# Nanobody mutations at the surface of a helix-turn-helix regulator

An aspartate in a loop just past the end of a helix marked the site on the target, a helix-turn-helix transcriptional regulator from Bacillales. Around it lay lysines, glutamates and a small hydrophobic patch. The binder was a 122-residue nanobody, and both chains are numbered sequentially, without an antibody numbering scheme.

Target: MKNLNFINARKKKQLTQAELAKLLKFVSKATISNWETGYSKPRLEMALTVSEILDEDVAFLFGYNVQESCTKNLFLYTK

Starting nanobody: QVQLVETGGGLVQAGGSLRLSCAASGNVFRIYLGGWYRQAPGKQRELVAAILKAGTTVYADSVQGRFTISRDNAKNAVYLQMNSLTPEDTAVYFCNAHLYYRGSSGSSQAYWGQGTQVTVSS

Co-folded model of the target and the binder:
Amino acid sequence: MKNLNFINARKKKQLTQAELAKLLKFVSKATISNWETGYSKPRLEMALTVSEILDEDVAFLFGYNVQESCTKNLFLYTK
Amino acid sequence: QVQLVETGGGLVQAGGSLRLSCAASGNVFRIYLGGWYRQAPGKQRELVAAILKAGTTVYADSVQGRFTISRDNAKNAVYLQMNSLTPEDTAVYFCNAHLYYRGSSGSSQAYWGQGTQVTVSS
């Protein structure tokens, strides 16, 4: 089942799969493709880094149950 | 509309240094992610360096130890210091920034510059 939330978030940031993979150390383009097709999903630590890069909640992208406000509040507190 | 303007490119001898600057124009509040990419003729665009929201940096293996990315949100700018340049670094360098507008209600946007040429002579 394709992960449309993740696919659309990546495209909104104008990043190719290869470019996103390079921003995430030790991730290949094929791994991004597997996340987009639903074959696999990132572990929570990696999912939080993706959430930071794409500026979307990790729950929205991958269905993890973490506080949405923690991710966005980190941005606000680094002001 | 926000535009990214790259400066600092040009012709340099091998072993030399250049500092690229990327300034965001417009009503920008903060750059939360900045990056530099490059594209040589006939090749795909590749990541050179990025600085993430918390300040973590990422570098391509080919530039590690020679290039340094930094960000200055007071000036809405991202910089790339390029040392020990070789002819293989010859490319058009593009700035990428993910940023928020002043007064924006939480939506971030991503922008690309039009590129600056870097040419390293042997």

All structures were predicted, and each variant was judged by a computed interface score rather than by experiment.

At the start, binder Y32, Y100 and S108 met that aspartate, target D55. CDR2 lay against target E52, CDR3 ran past target K13 and Q14, and the framework covered target E19, K22 and L23. Each variant was compared with its parent, the best design up to that point. Mutations always refer to the binder.

## F29T and K53V

F29 in CDR1 had no steady target contact, while K53 in CDR2 rested against target E52 and hydrogen-bonded to it through the backbone. The variant scored below the parent and could not be placed reliably. Valine may have suited the acidic neighbor less well than lysine, although F29T could also have disturbed CDR1.

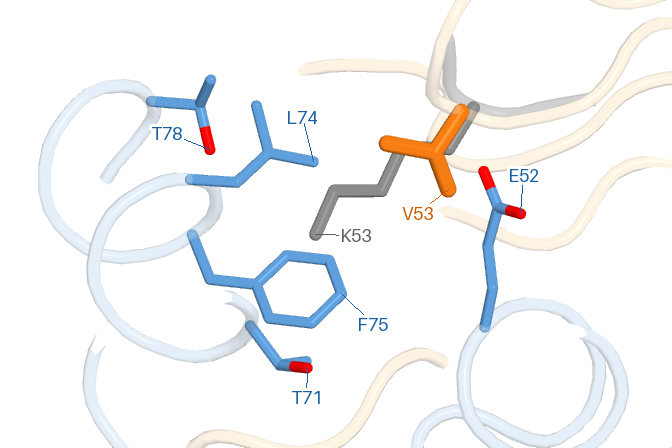
K53V with target E52, T71, L74 and F75, showing the old side chain in gray, the new one in orange and target residues in blue. Dashes in these pictures mark polar contacts in a single prediction; a bond that most other predictions lack is treated as absent in the text.

## Y100R and Y101L

In CDR3, Y100 lay against target D55 and hydrogen-bonded to it, whereas Y101 made no lasting contact. The pair gave a large predicted gain and was carried forward.

R100 formed a salt bridge with D55, and L101 stayed out of contact. Binder L52 settled against target E52 and I53, while binder W112 left target Q14. Pairing a positive charge with the aspartate was the likeliest benefit, though the two mutations were not tested apart.

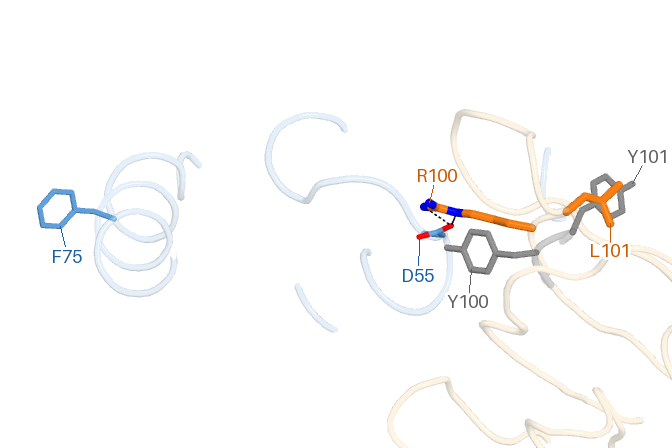
Y100R and Y101L with target D55 and F75.

## L33F, S108E and A110L

L33 in CDR1 touched target I53. In CDR3, S108 hydrogen-bonded to target K13 and D55, and A110 sat against K13 with a backbone hydrogen bond to target Q14. The combination was computed to be strongly unfavorable, and no dependable pose emerged. All three side chains grew, which may have crowded the interface, and the glutamate would have brought a like charge close to D55.

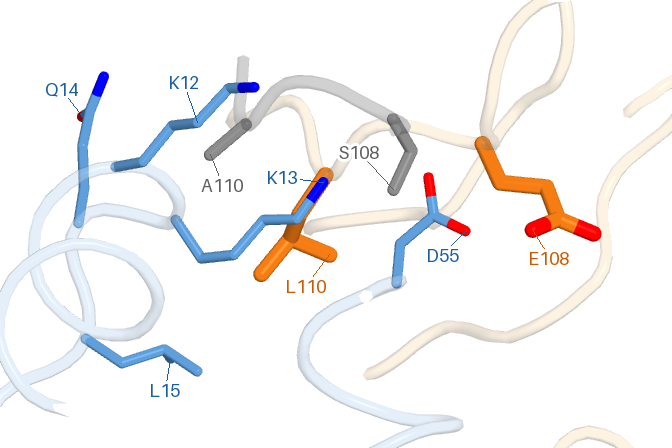
S108E and A110L with target K13, Q14, L15 and D55.

## L52I and R100W

Binder L52 in CDR2 contacted target E52 and I53, and R100 held the salt bridge to target D55. This variant was far inferior by the score, with an uncertain placement. Tryptophan could not supply the charge pair, and isoleucine, which branches nearer the backbone, may have fitted differently from leucine.

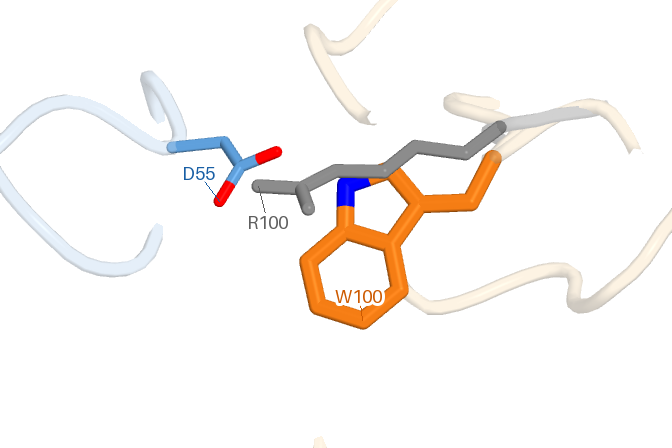
R100W with target D55, the variant laid onto the parent's pose.

## Y32N and K53R

Y32 in CDR1 leaned on target D55, and K53 still touched target E52 and bonded to it through the backbone. The variant scored above the parent and replaced it.

N32 stayed against D55 and added a hydrogen bond to the backbone of target E52, while R53 only grazed that glutamate. Binder R30 gained a salt bridge with D55, and binder S107 exchanged hydrogen bonds to target K12 and E56 for one to K13. The compact amide may have reached the target backbone more readily than tyrosine and let CDR1 settle around the aspartate.

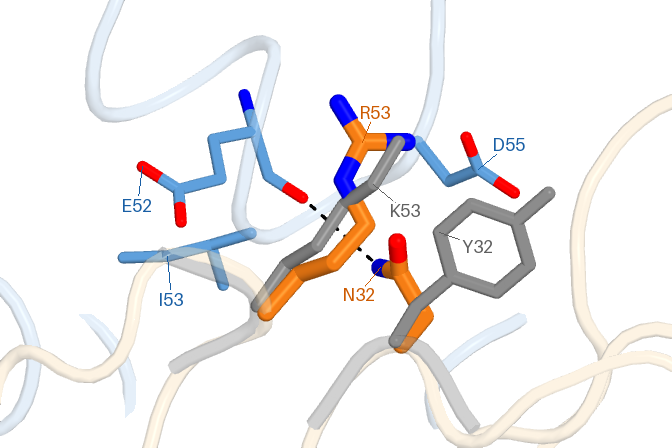
Y32N and K53R with target E52, I53 and D55.

## R30V, N32H and S108Q

All three positions met target D55: R30 by a salt bridge, N32 by close contact and S108 by hydrogen bonds. N32 also bonded to the backbone of target E52, and S108 to target K13. A large predicted loss followed, and the model found no convincing arrangement. Removing a positive charge while enlarging two polar side chains probably disrupted the cluster around D55.

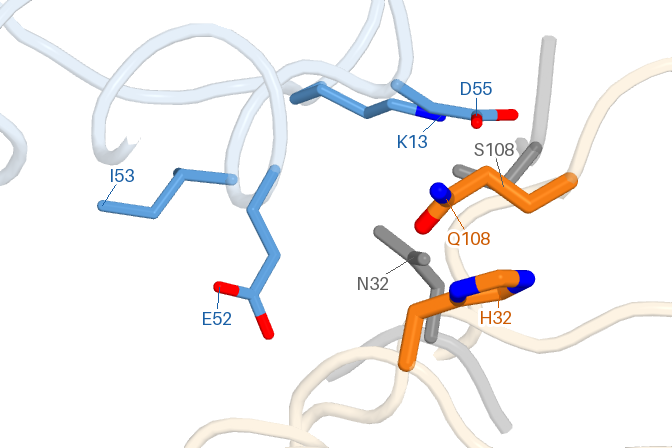
S108Q and N32H with target K13, E52, I53 and D55.

## L52A and S107A

Binder L52 covered target E52 and I53, while S107 in CDR3 hydrogen-bonded to target K13 and to the backbone of target L54 and D55. The double alanine variant scored far below the parent.

The nanobody took a different pose, in which A52 just brushed target L23 and A107 had no steady partner. Losing hydrophobic surface in one loop and a hydroxyl in another plausibly left too little to hold the earlier orientation.

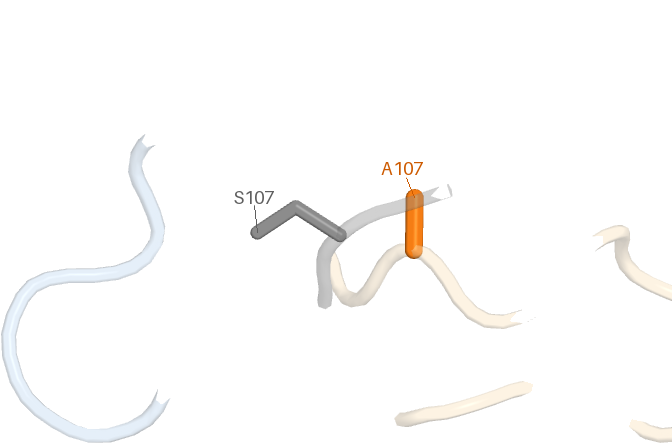
S107A with the parent laid onto the new pose, no target residue being close enough to draw.

## L52E and S108Y

These mutations replaced the leucine against target E52 and I53 and the serine bonded to target K13 and D55. Together they were computed to be highly unfavorable, leaving the pose unresolved. The new glutamate would have faced an acid and a hydrophobic side chain, and a tyrosine ring may have been too large for the serine's place.

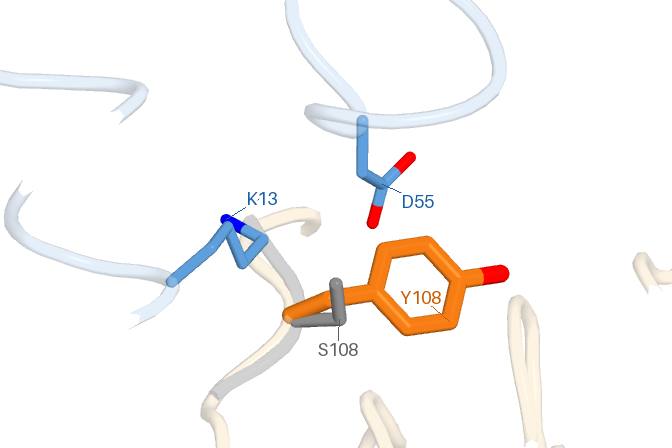
S108Y with target K13 and D55, the variant superimposed on the parent's pose.

## R100G and S107D

R100 paired with target D55, and S107 bonded to target K13 and the backbone of target L54 and D55. By the score, the variant was much inferior, and its placement was unreliable. It removed a positive charge and added a negative one near D55, a likely electrostatic mismatch. Glycine may also have loosened CDR3.

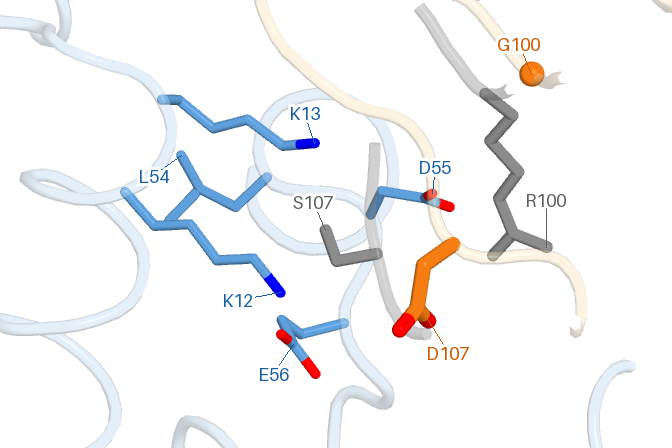
S107D and R100G with target K13, L54, D55 and E56.

## I31M, A54S and Q109D

Neither I31 in CDR1 nor Q109 in CDR3 had a steady partner, and A54 in CDR2 bonded to target E52 only through its backbone. The set was computed to be favorable and became the parent.

S54 kept the backbone bond and added a side-chain hydrogen bond to E52. D109 formed a salt bridge with target K12, while M31 made no lasting contact. Binder N32 also gained a bond to the backbone of target I53, and binder S107 one to target E56. The hydroxyl and the acid each found a complementary partner, so either or both may have contributed.

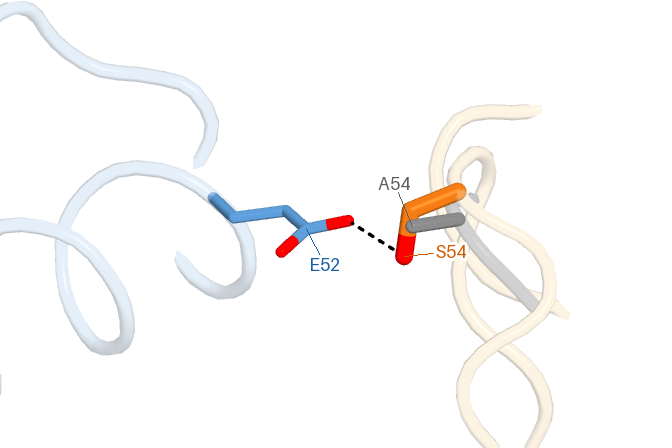
A54S with target E52.

## S108T, D109N and A110R

Along this stretch of CDR3, S108 bonded to target K13 and D55, D109 paired with target K12, and A110 lay against target K13 and Q14. Changing all three produced a large predicted loss.

T108 kept most of the serine's bonds, and R110 reached target K13, Q14 and L15, but N109 lost the salt bridge. Binder N32 let go of target I53 and D55, and binder Y37 left target E19. Trading an acid for a base beside two target lysines was probably costly, and the added bulk may have shifted the nanobody.

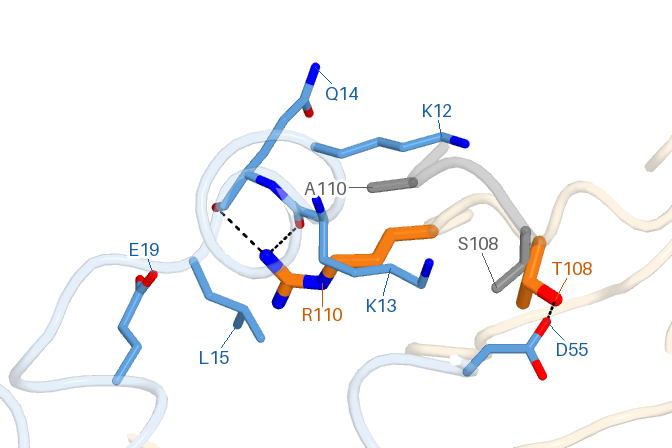
A110R and S108T with target K12, K13, Q14, L15 and D55.

## R53S, V58A and H98N

In CDR2, R53 only skimmed target E52 and V58 touched target L23, while H98 in CDR3 rested against target K13. The variant fell far below the parent in score and had no well-defined pose. Every side chain shrank, so the loss of several modest contacts may have added up.

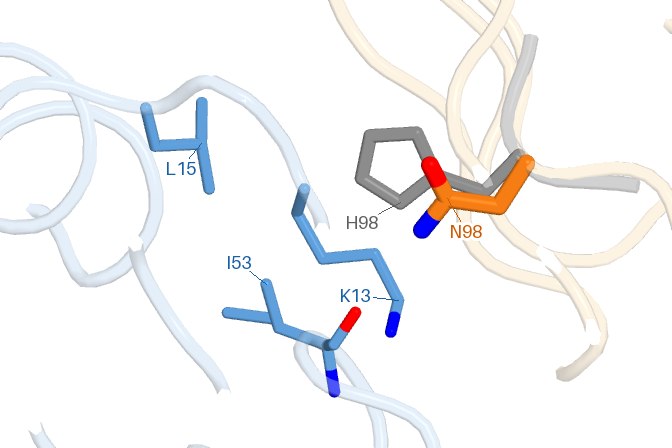
H98N with target K13, L15 and I53, the variant laid onto the parent's pose.

## R30P and S108N

R30 formed a salt bridge with target D55, and S108 hydrogen-bonded to D55 and target K13. The pair was computed to be markedly unfavorable.

N108 reproduced the serine's hydrogen bonds, but P30 made no steady contact. The R100 salt bridge also disappeared, as did the contacts of binder N32 with target I53 and D55. With both arginine pairings gone, the survival of the bonds at position 108 was apparently not enough. Proline may also have reshaped CDR1.

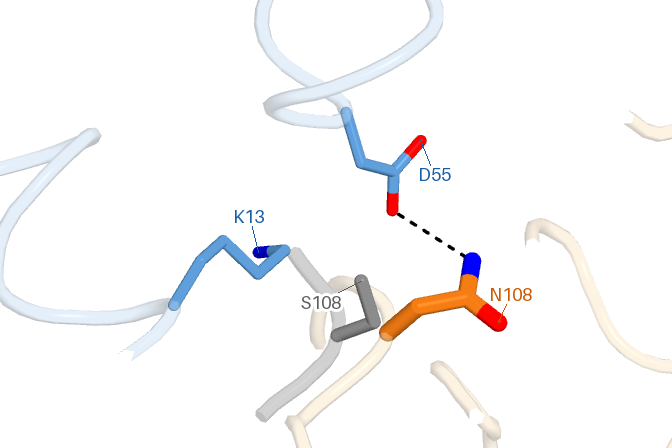
S108N with target K13 and D55.

## S54K and R100M

S54 bonded to target E52 through both backbone and side chain, and R100 paired with target D55. The result was a steep predicted loss.

K54 touched E52 without forming a salt bridge, and M100 had no steady partner. Binder N32 traded its bonds to the target backbone for one to D55. Methionine kept much of arginine's length without its charge, suggesting that the charge mattered, although the bonds lost at position 54 could also account for the drop.

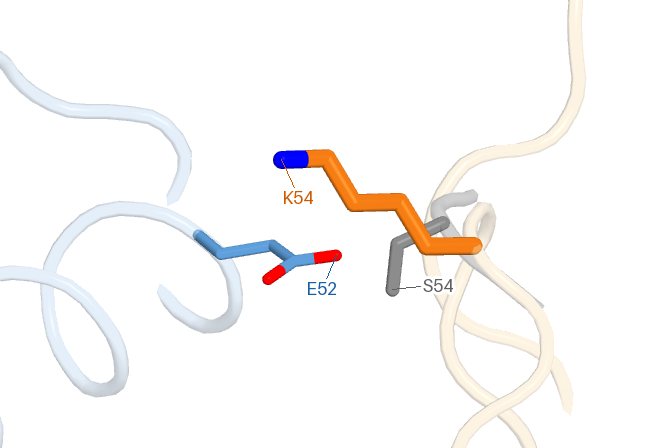
S54K with target E52.

## S54D and H98K

S54 hydrogen-bonded to target E52, and H98 lay against target K13. The variant proved far inferior by the score, and no trustworthy pose was obtained. Each mutation placed a charge beside a target residue of the same sign, making repulsion a reasonable explanation.

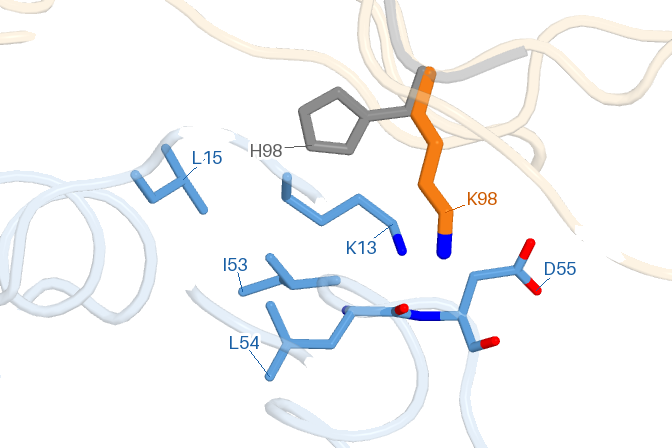
H98K with target K13, L15, I53 and D55, the variant superimposed on the parent's pose.

## L52Y, R53G and S54F

In CDR2, L52 contacted target E52 and I53, R53 was at the fringe of E52, and S54 bonded to it. The rewritten loop scored far below the parent.

Y52 touched target T49, E52 and I53 and bonded to the backbone of target L23. G53 made a backbone bond to E52, but F54 scarcely reached it, and binder S107 lost its bond to target K13. The tyrosine's broader contact may not have offset the lost serine bonds, though the contacts did not fully explain so large a drop.

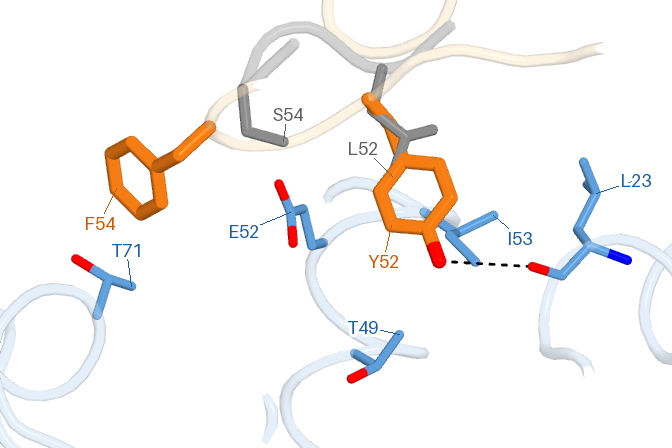
L52Y and S54F with target L23, T49, E52 and I53.

## L33A and V58A

L33 was in marginal contact with target I53, and V58 lay against target L23. Shortening both was computed to be very unfavorable and left the placement in doubt. Such light contacts hardly accounted for the loss, so these side chains may also have supported the nanobody's own loops.

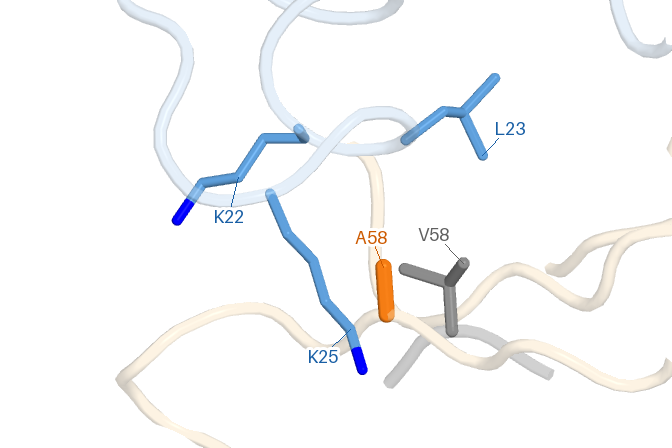
V58A with target K22, L23 and K25.

## The resulting design

The best design carried I31M, Y32N, K53R, A54S, Y100R, Y101L and Q109D. It scored far above the start, and its interface was predicted with confidence.

Final nanobody: QVQLVETGGGLVQAGGSLRLSCAASGNVFRMNLGGWYRQAPGKQRELVAAILRSGTTVYADSVQGRFTISRDNAKNAVYLQMNSLTPEDTAVYFCNAHLRLRGSSGSSDAYWGQGTQVTVSS

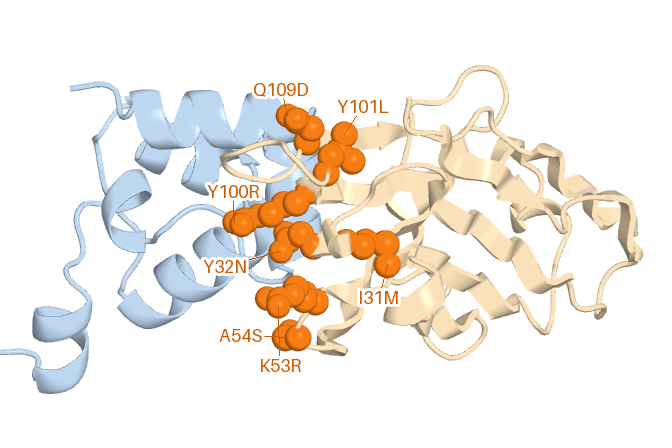
The whole final complex, with the target in pale blue, the binder in pale orange and side chains that differ from the start as orange spheres.

## What the predictions favored

Because mutations always came in groups, the preferences at single positions remain inferences. The predictions favored surrounding target D55 with arginines at binder positions 30 and 100 and compact polar residues: N32, which also bonded to the backbone of target E52 and I53, and S107 and S108, which also reached target K13. On the flanks, they favored a serine at binder position 54 for target E52 and an acid at 109 for target K12.

Medium-sized hydrophobic side chains suited the nonpolar patch, with binder L52 against target I53 and binder L47 and V58 against target L23. Binder H98 and the small A110 lay along target K13. The framework contacts of Y37 and R45 with target E19, and of W112 with target Q14, were present but never tested by mutation.

The predictions argued against removing either arginine at D55, placing like charges beside target D55, E52 or K13, enlarging binder positions 54, 108 or 110, and trimming binder L33, L52 or V58 to alanine.